Interviewer: The target is a DUF2442 domain-containing protein from Pseudomonadota, possibly just one domain of it: MNKPPLIRAVKAQPPLTLVITWSTGETLPVDVSRLVRRYKLYGPLRDPAHFRKAKADAWGHAVQWPGDVDMGADPLYEMAREQAGEWGPERFAAWMARHDLSLNTAAEALGLSRRTMAHYRTGSRPIPHVVALACEALSARWAAKAA

The starting design is a 69-residue minibinder: MIDKLTKEEVLKLAKEMFIMLSRGLRSFLKYIKFEKGVDIILPKSLRNKYFSSAEEAAEEVIKLIEEQK

This is the structural model for those sequences.
Amino acid sequence: MNKPPLIRAVKAQPPLTLVITWSTGETLPVDVSRLVRRYKLYGPLRDPAHFRKAKADAWGHAVQWPGDVDMGADPLYEMAREQAGEWGPERFAAWMARHDLSLNTAAEALGLSRRTMAHYRTGSRPIPHVVALACEALSARWAAKAA
Amino acid sequence: MIDKLTKEEVLKLAKEMFIMLSRGLRSFLKYIKFEKGVDIILPKSLRNKYFSSAEEAAEEVIKLIEEQK
């Protein structure tokens, strides 16, 4: 049975950032402001004194605050990975679309094969961290040239 | 008041739970109470029930609603 990562420890860093140590051994910050803005349930977390009361539940399935408010370990881990810059096929496709890239021109820009670009866009091959960094660097380089 | 939670509404709330909350039955029932004012009793046997999908969560809550009418 596949287990989701569990929360081993949490520390609030106002405003609206949680630093979470996961059962994977990773310690990652996660900015939860998007959830707080979107969901009325989280309105009290806008108060830094209240936000600081964050603690992991006994089983590591959630971060909890007084007033029966929680955030689940699974969505928090997904957000933490996304915010740390992990790239999936959707983000790669969006990057290609933002810069008007074909598979051929993406391959040329990254110094990789067209077939590899097709694998990244479909998700049939994971995107290495070095490639994710290269995509970000290209975006920055192209933005600087347009200035 | 007559319980008027439809299957469609329960599924919508389950999908919202999967975006933000612990994916367990306890958290889901508290969220339903917050959003809809509906109080559903959490049976002792299900206190530690967790869900792998929003559909599974919705099915469980629909079953509880029918049992508690």

Where do they meet?

Designer: Binder Met20, in a loop, lies against target Leu35, Tyr39 and Tyr42, with backbone hydrogen bonds to Tyr42 and Gly72. Binder Leu21, Ser22 and Ser27 meet target Asp70, while binder Arg23 and Lys30 form salt bridges with target Asp74 and Asp68. Target Lys40, Leu41 and His61 extend the site. All structures and binding effects here are computed, with no binder made or tested.

Interviewer: With the starting binder as our reference, does p.Tyr50Arg tighten or loosen the modelled complex?

Designer: Neither; it is about unchanged, so the reference stays. The binder's loop tyrosine rests against target His61, and arginine keeps that contact while adding a hydrogen bond. Other hydrogen bonds appear, but binder Met20 leaves target Leu35, so gains and losses may cancel.

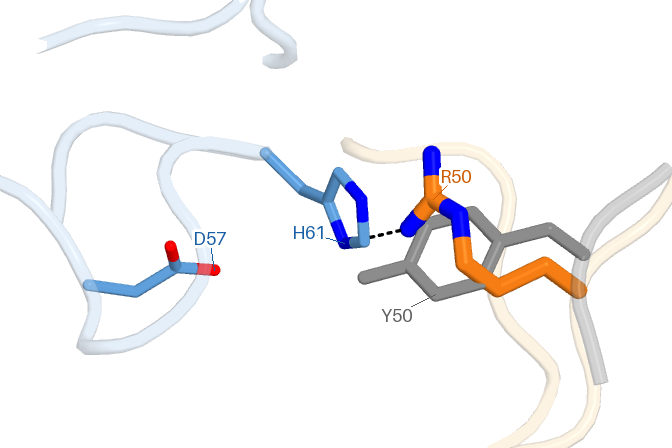
The p.Tyr50Arg site, with the old side chain gray, the new one orange, and target Asp57 and His61 blue. Here and below, any dashes link polar atoms that lie close in one sampled model; the discussion ignores those that don't recur across predictions.

Interviewer: Is p.Leu21Ala an improvement over the reference?

Designer: No, it's a predicted step backward. Leucine in this loop presses against target Asp70, whereas alanine only grazes the area. Binder Met20 loses its hydrogen bond to target Tyr42, and binder Lys30 its salt bridge, despite new contacts from binder Glu16. Leucine's bulk probably helps seat the loop.

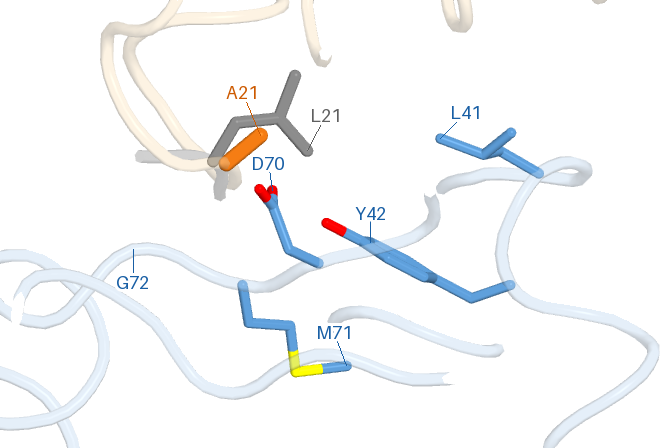
The p.Leu21Ala site with target Leu41, Tyr42, Asp70, Met71 and Gly72.

Interviewer: How does p.Met17Phe look for binding?

Designer: Very poor; predicted binding deteriorates sharply. Binder Met17, in the first helix, has no lasting target contact, and the mutant cannot be placed reliably. Contacts don't explain this, though a rigid ring might disturb the binder's own packing.

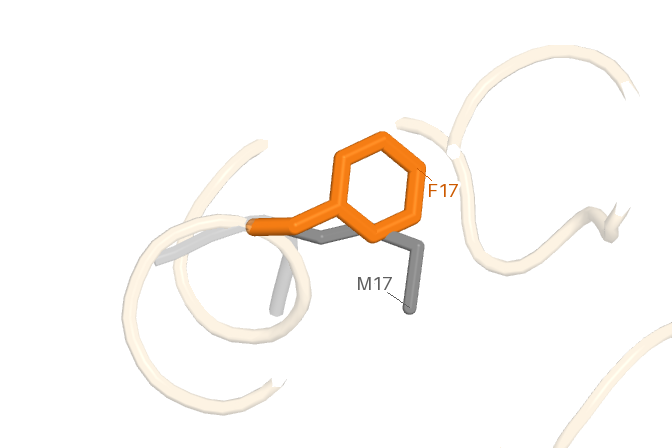
The p.Met17Phe mutant laid onto the reference pose.

Interviewer: Is the p.Met20Val version a better binder than the reference?

Designer: No, it's predicted to be poorer. Valine keeps target Tyr39 but loses Leu35, Tyr42 and the backbone hydrogen bonds, and the binder shifts. A short, branched side chain apparently cannot span this hydrophobic patch as methionine does.

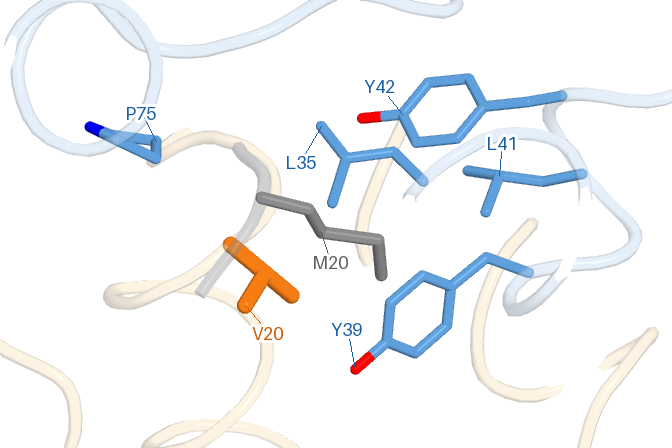
The p.Met20Val site with target Leu35, Tyr39, Leu41, Tyr42 and Pro75.

Interviewer: Is the p.Phe18Trp mutant a stronger binder?

Designer: No, it's predicted to be far weaker. Binder Phe18, in the first helix, only brushes target Pro75, and tryptophan leaves the binding arrangement uncertain. So light a contact doesn't explain the loss; perhaps the larger ring fits the binder's fold badly.

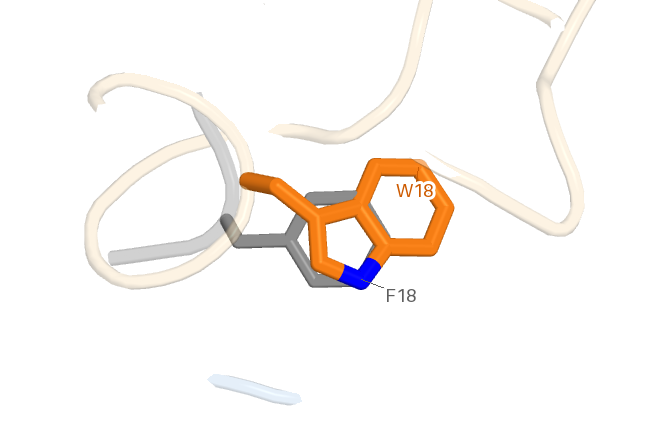
Close-up of the binder mutation p.Phe18Trp.

Interviewer: Would you classify p.Phe18Asn as affinity-enhancing, affinity-reducing or neutral?

Designer: Strongly affinity-reducing, by prediction. There is no dependable pose from which to read new contacts. Asparagine is small and polar, so it may remove hydrophobic support that phenylalanine gives the binder.

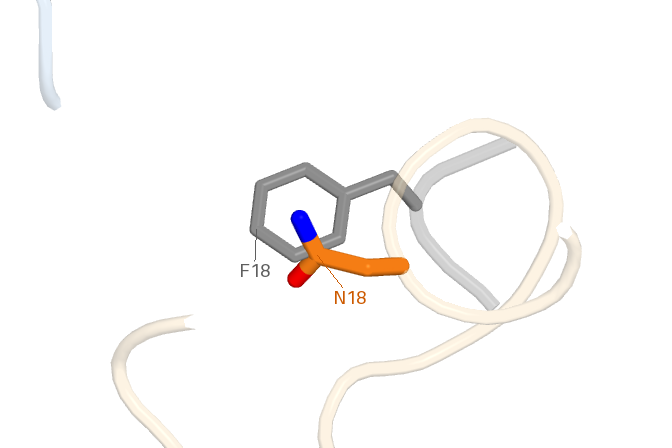
Close-up of the binder mutation p.Phe18Asn.

Interviewer: Does p.Met20Trp tighten or loosen the complex?

Designer: It loosens the modelled complex. Methionine fits among target Leu35, Tyr39 and Tyr42, while the tryptophan mutant finds no convincing placement. Taken with valine, this suggests that the patch needs a slender, flexible chain as well as hydrophobicity.

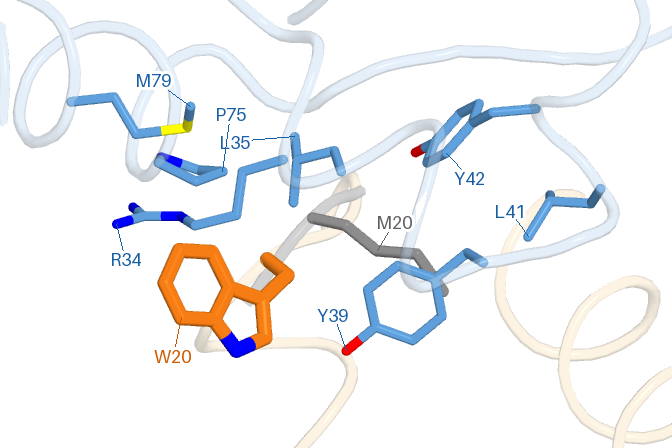
The p.Met20Trp site with target residues including Leu35, Tyr39, Leu41 and Tyr42.

Interviewer: Does p.Phe18Leu improve on the reference?

Designer: No, predicted binding falls back. Leucine skims target Pro75 just as phenylalanine does, so the contacts offer no explanation. It costs less than tryptophan or asparagine, which suggests that both hydrophobicity and phenylalanine's particular shape matter.

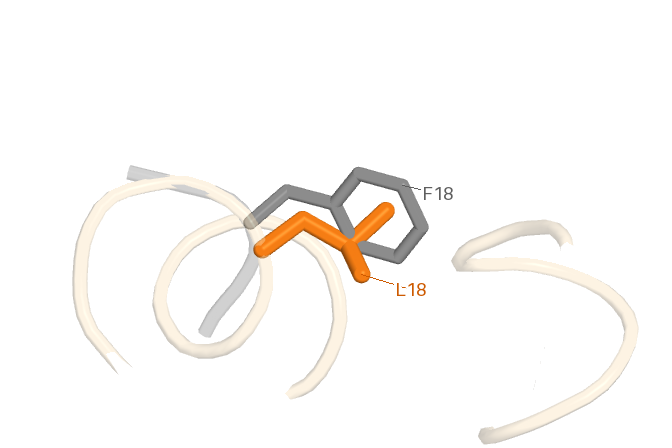
Close-up of the binder mutation p.Phe18Leu.

Interviewer: What is the outlook for p.Tyr50Thr?

Designer: Poor; computed binding deteriorates. Tyrosine's contact with target His61 disappears, although binder Ser22 gains a hydrogen bond to target Asp70. Threonine is probably too short to cover a distance that tyrosine and arginine both span.

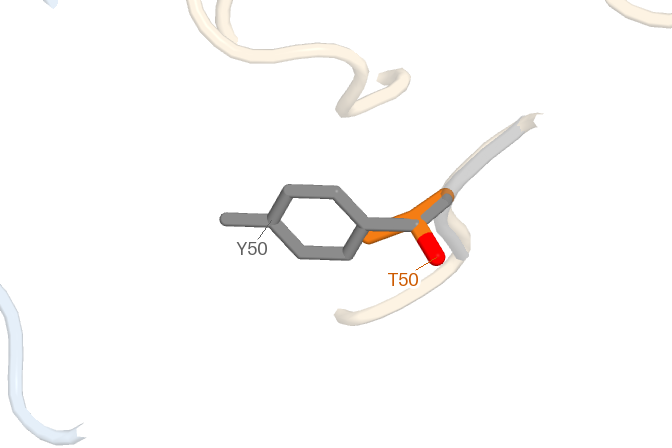
The p.Tyr50Thr site, with the reference binder laid onto the new pose.

Interviewer: Does p.Ile19Met make a better binder than the reference?

Designer: Yes, it's the better binder in the prediction, and it becomes the reference. Isoleucine, at the end of the first helix, leans on target Tyr39; methionine lightly touches target Leu35, Tyr39 and Pro75. Those faint contacts hardly explain the gain. An unbranched chain may suit the helix better or settle more easily beside this hydrophobic surface.

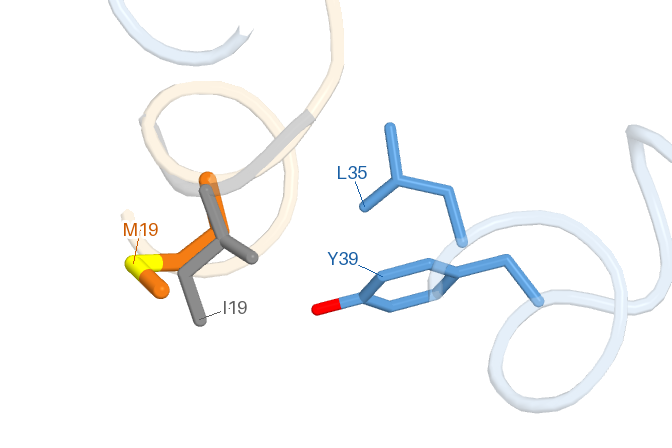
The p.Ile19Met site with target Leu35 and Tyr39.

Interviewer: With Met19 carried forward, does p.Phe34Asp give a stronger binder?

Designer: No, a much weaker one is predicted. Binder Phe34, in the second helix, lies against target Lys40 and Leu41, and the mutant has no trustworthy pose. Although aspartate could in principle pair with lysine, this spot seems to favor a broad nonpolar face against the leucine and the lysine's carbon chain.

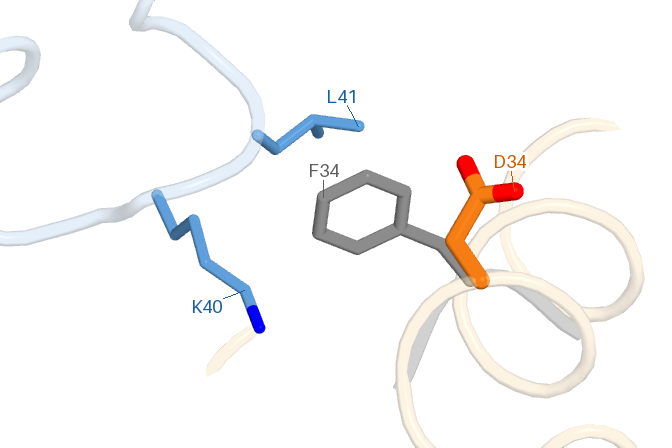
The p.Phe34Asp mutant laid onto the reference pose, with target Lys40 and Leu41.

Interviewer: How would you classify p.Met17Phe on this reference?

Designer: Strongly affinity-reducing in the model. Neither side chain holds a target contact, but the binder shifts. Its Met20 loses target Tyr42, and its Leu21 takes over the backbone bond to target Gly72. Position 17 may therefore help set the loop's alignment indirectly.

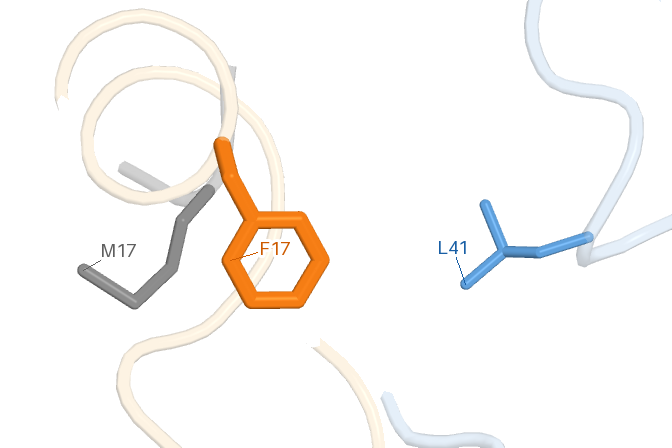
The p.Met17Phe site with target Leu41.

Interviewer: Is the complex tighter or looser with p.Phe34Ile?

Designer: Looser, as modelled. Isoleucine scarcely reaches target Lys40 and Leu41, where the ring sits snugly. The pose moves, and target Gly72 again trades binder Met20 for Leu21. Staying hydrophobic costs less than introducing aspartate, but the ring's reach appears to matter too.

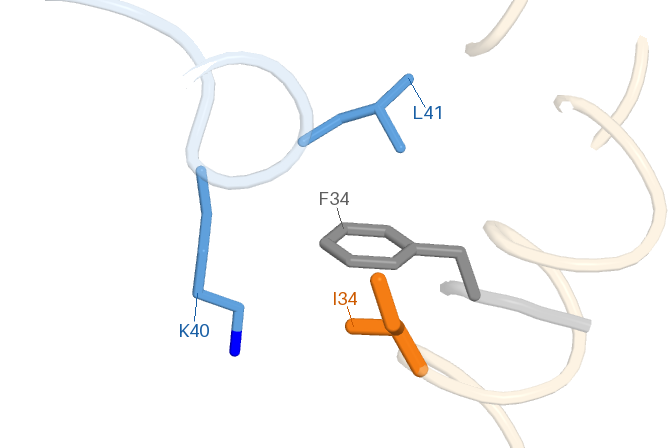
The p.Phe34Ile site with target Lys40 and Leu41.

Interviewer: Is p.Tyr50Arg an improvement over the current reference?

Designer: Yes, a predicted improvement, and this mutant becomes the reference. Arginine lies against target His61 as tyrosine does, so the contacts don't account for it. Its positive charge may suit nearby target Asp57 and Asp74, though no salt bridge from it appears. The same mutation is neutral alongside binder Ile19, so its benefit may depend on the background.

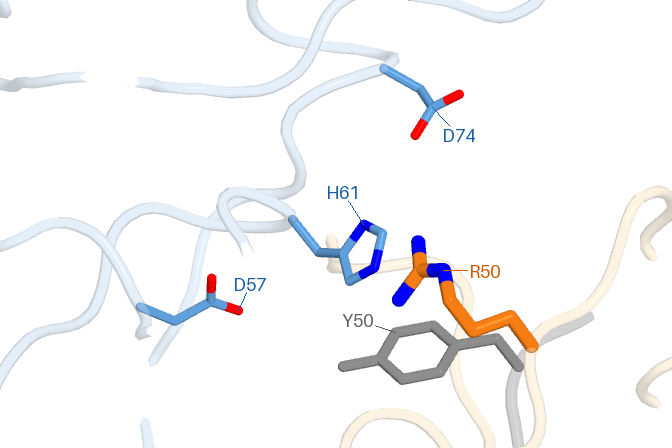
The p.Tyr50Arg site with target Asp57, His61 and Asp74.

Interviewer: With Met19 and Arg50 in the binder, how does p.Ile41Lys look?

Designer: Very poor; expected binding drops steeply. Neither residue at this binder loop position steadily touches the target. Yet binder Leu21 and Ser27 lose their contacts with target Asp70, and binder Met20 its hydrogen bond to target Tyr42, despite new polar contacts elsewhere. A charge here may unsettle hydrophobic packing that supports the binding face.

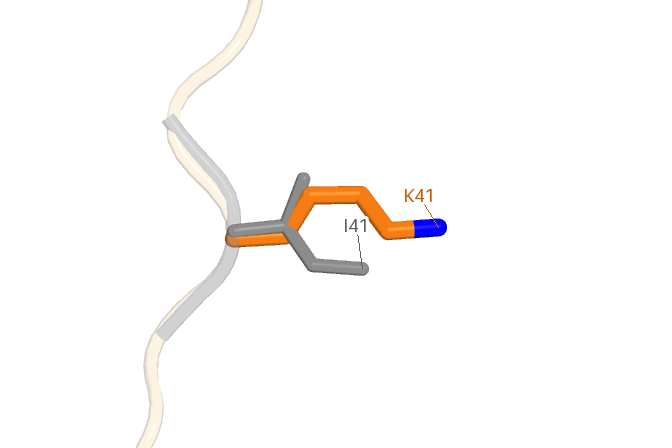
The p.Ile41Lys site, with the reference binder laid onto the new pose.

Interviewer: Is the p.Glu16Trp version a better binder?

Designer: No, it's predicted to be far poorer. In the reference, Glu16 on the binder's first helix rests against target Tyr39. The mutant's placement is uncertain, so I can only infer that the bulky ring crowds this edge or that the lost charge matters.

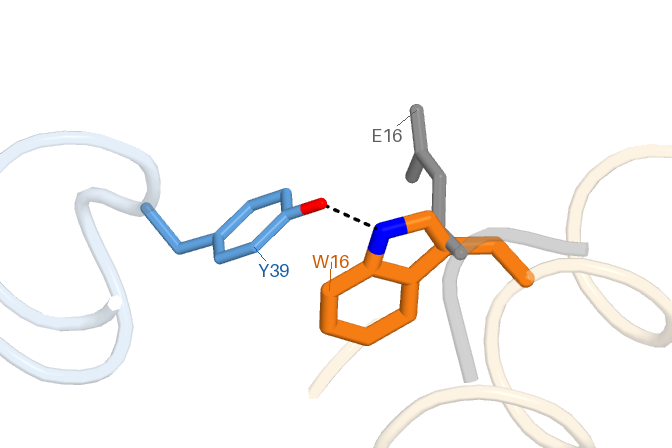
The p.Glu16Trp site with target Tyr39.

Interviewer: Which design comes out best overall?

Designer: It is p.Ile19Met + p.Tyr50Arg, predicted to bind far better than the start, with a confidently modelled interface: MIDKLTKEEVLKLAKEMFMMLSRGLRSFLKYIKFEKGVDIILPKSLRNKRFSSAEEAAEEVIKLIEEQK

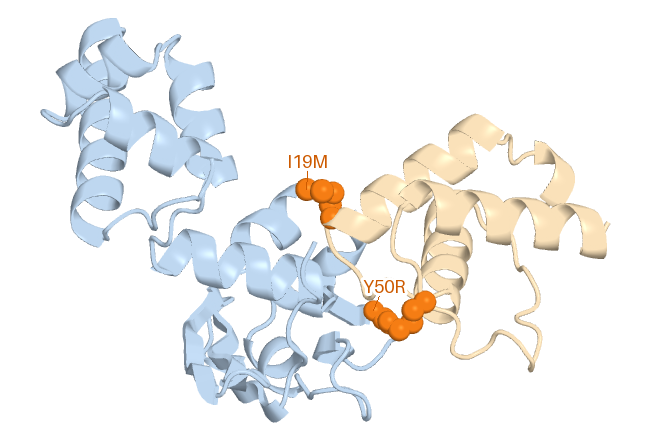
The whole final complex, with the target pale blue, the binder pale orange, and the side chains from p.Ile19Met + p.Tyr50Arg as orange spheres.

Interviewer: What does this target want from a binder?

Designer: The predictions favor a flexible methionine at binder position 20, lying against target Tyr39, Leu41 and Tyr42, with its backbone bonded to Tyr42 and Gly72. Around it, they favor the binder's unbranched Met19, the bulk of Leu21 and glutamate at 16. Binder position 34 suits an aromatic ring against target Lys40 and Leu41, and position 50 a side chain long enough to reach target His61, preferably arginine once Met19 is present.

The best model also retains binder Ser22 and Ser27 hydrogen-bonded to target Asp70, and binder Arg23 and Lys30 paired with target Asp74 and Asp68, although no mutant probes those binder residues directly.

The predictions argue against shortening binder positions 20, 21, 34 or 50, putting tryptophan at 16, 18 or 20, or placing an acid at 34. They also favor keeping binder Met17, Phe18 and Ile41, which have little or no target contact but may hold the binding face in shape.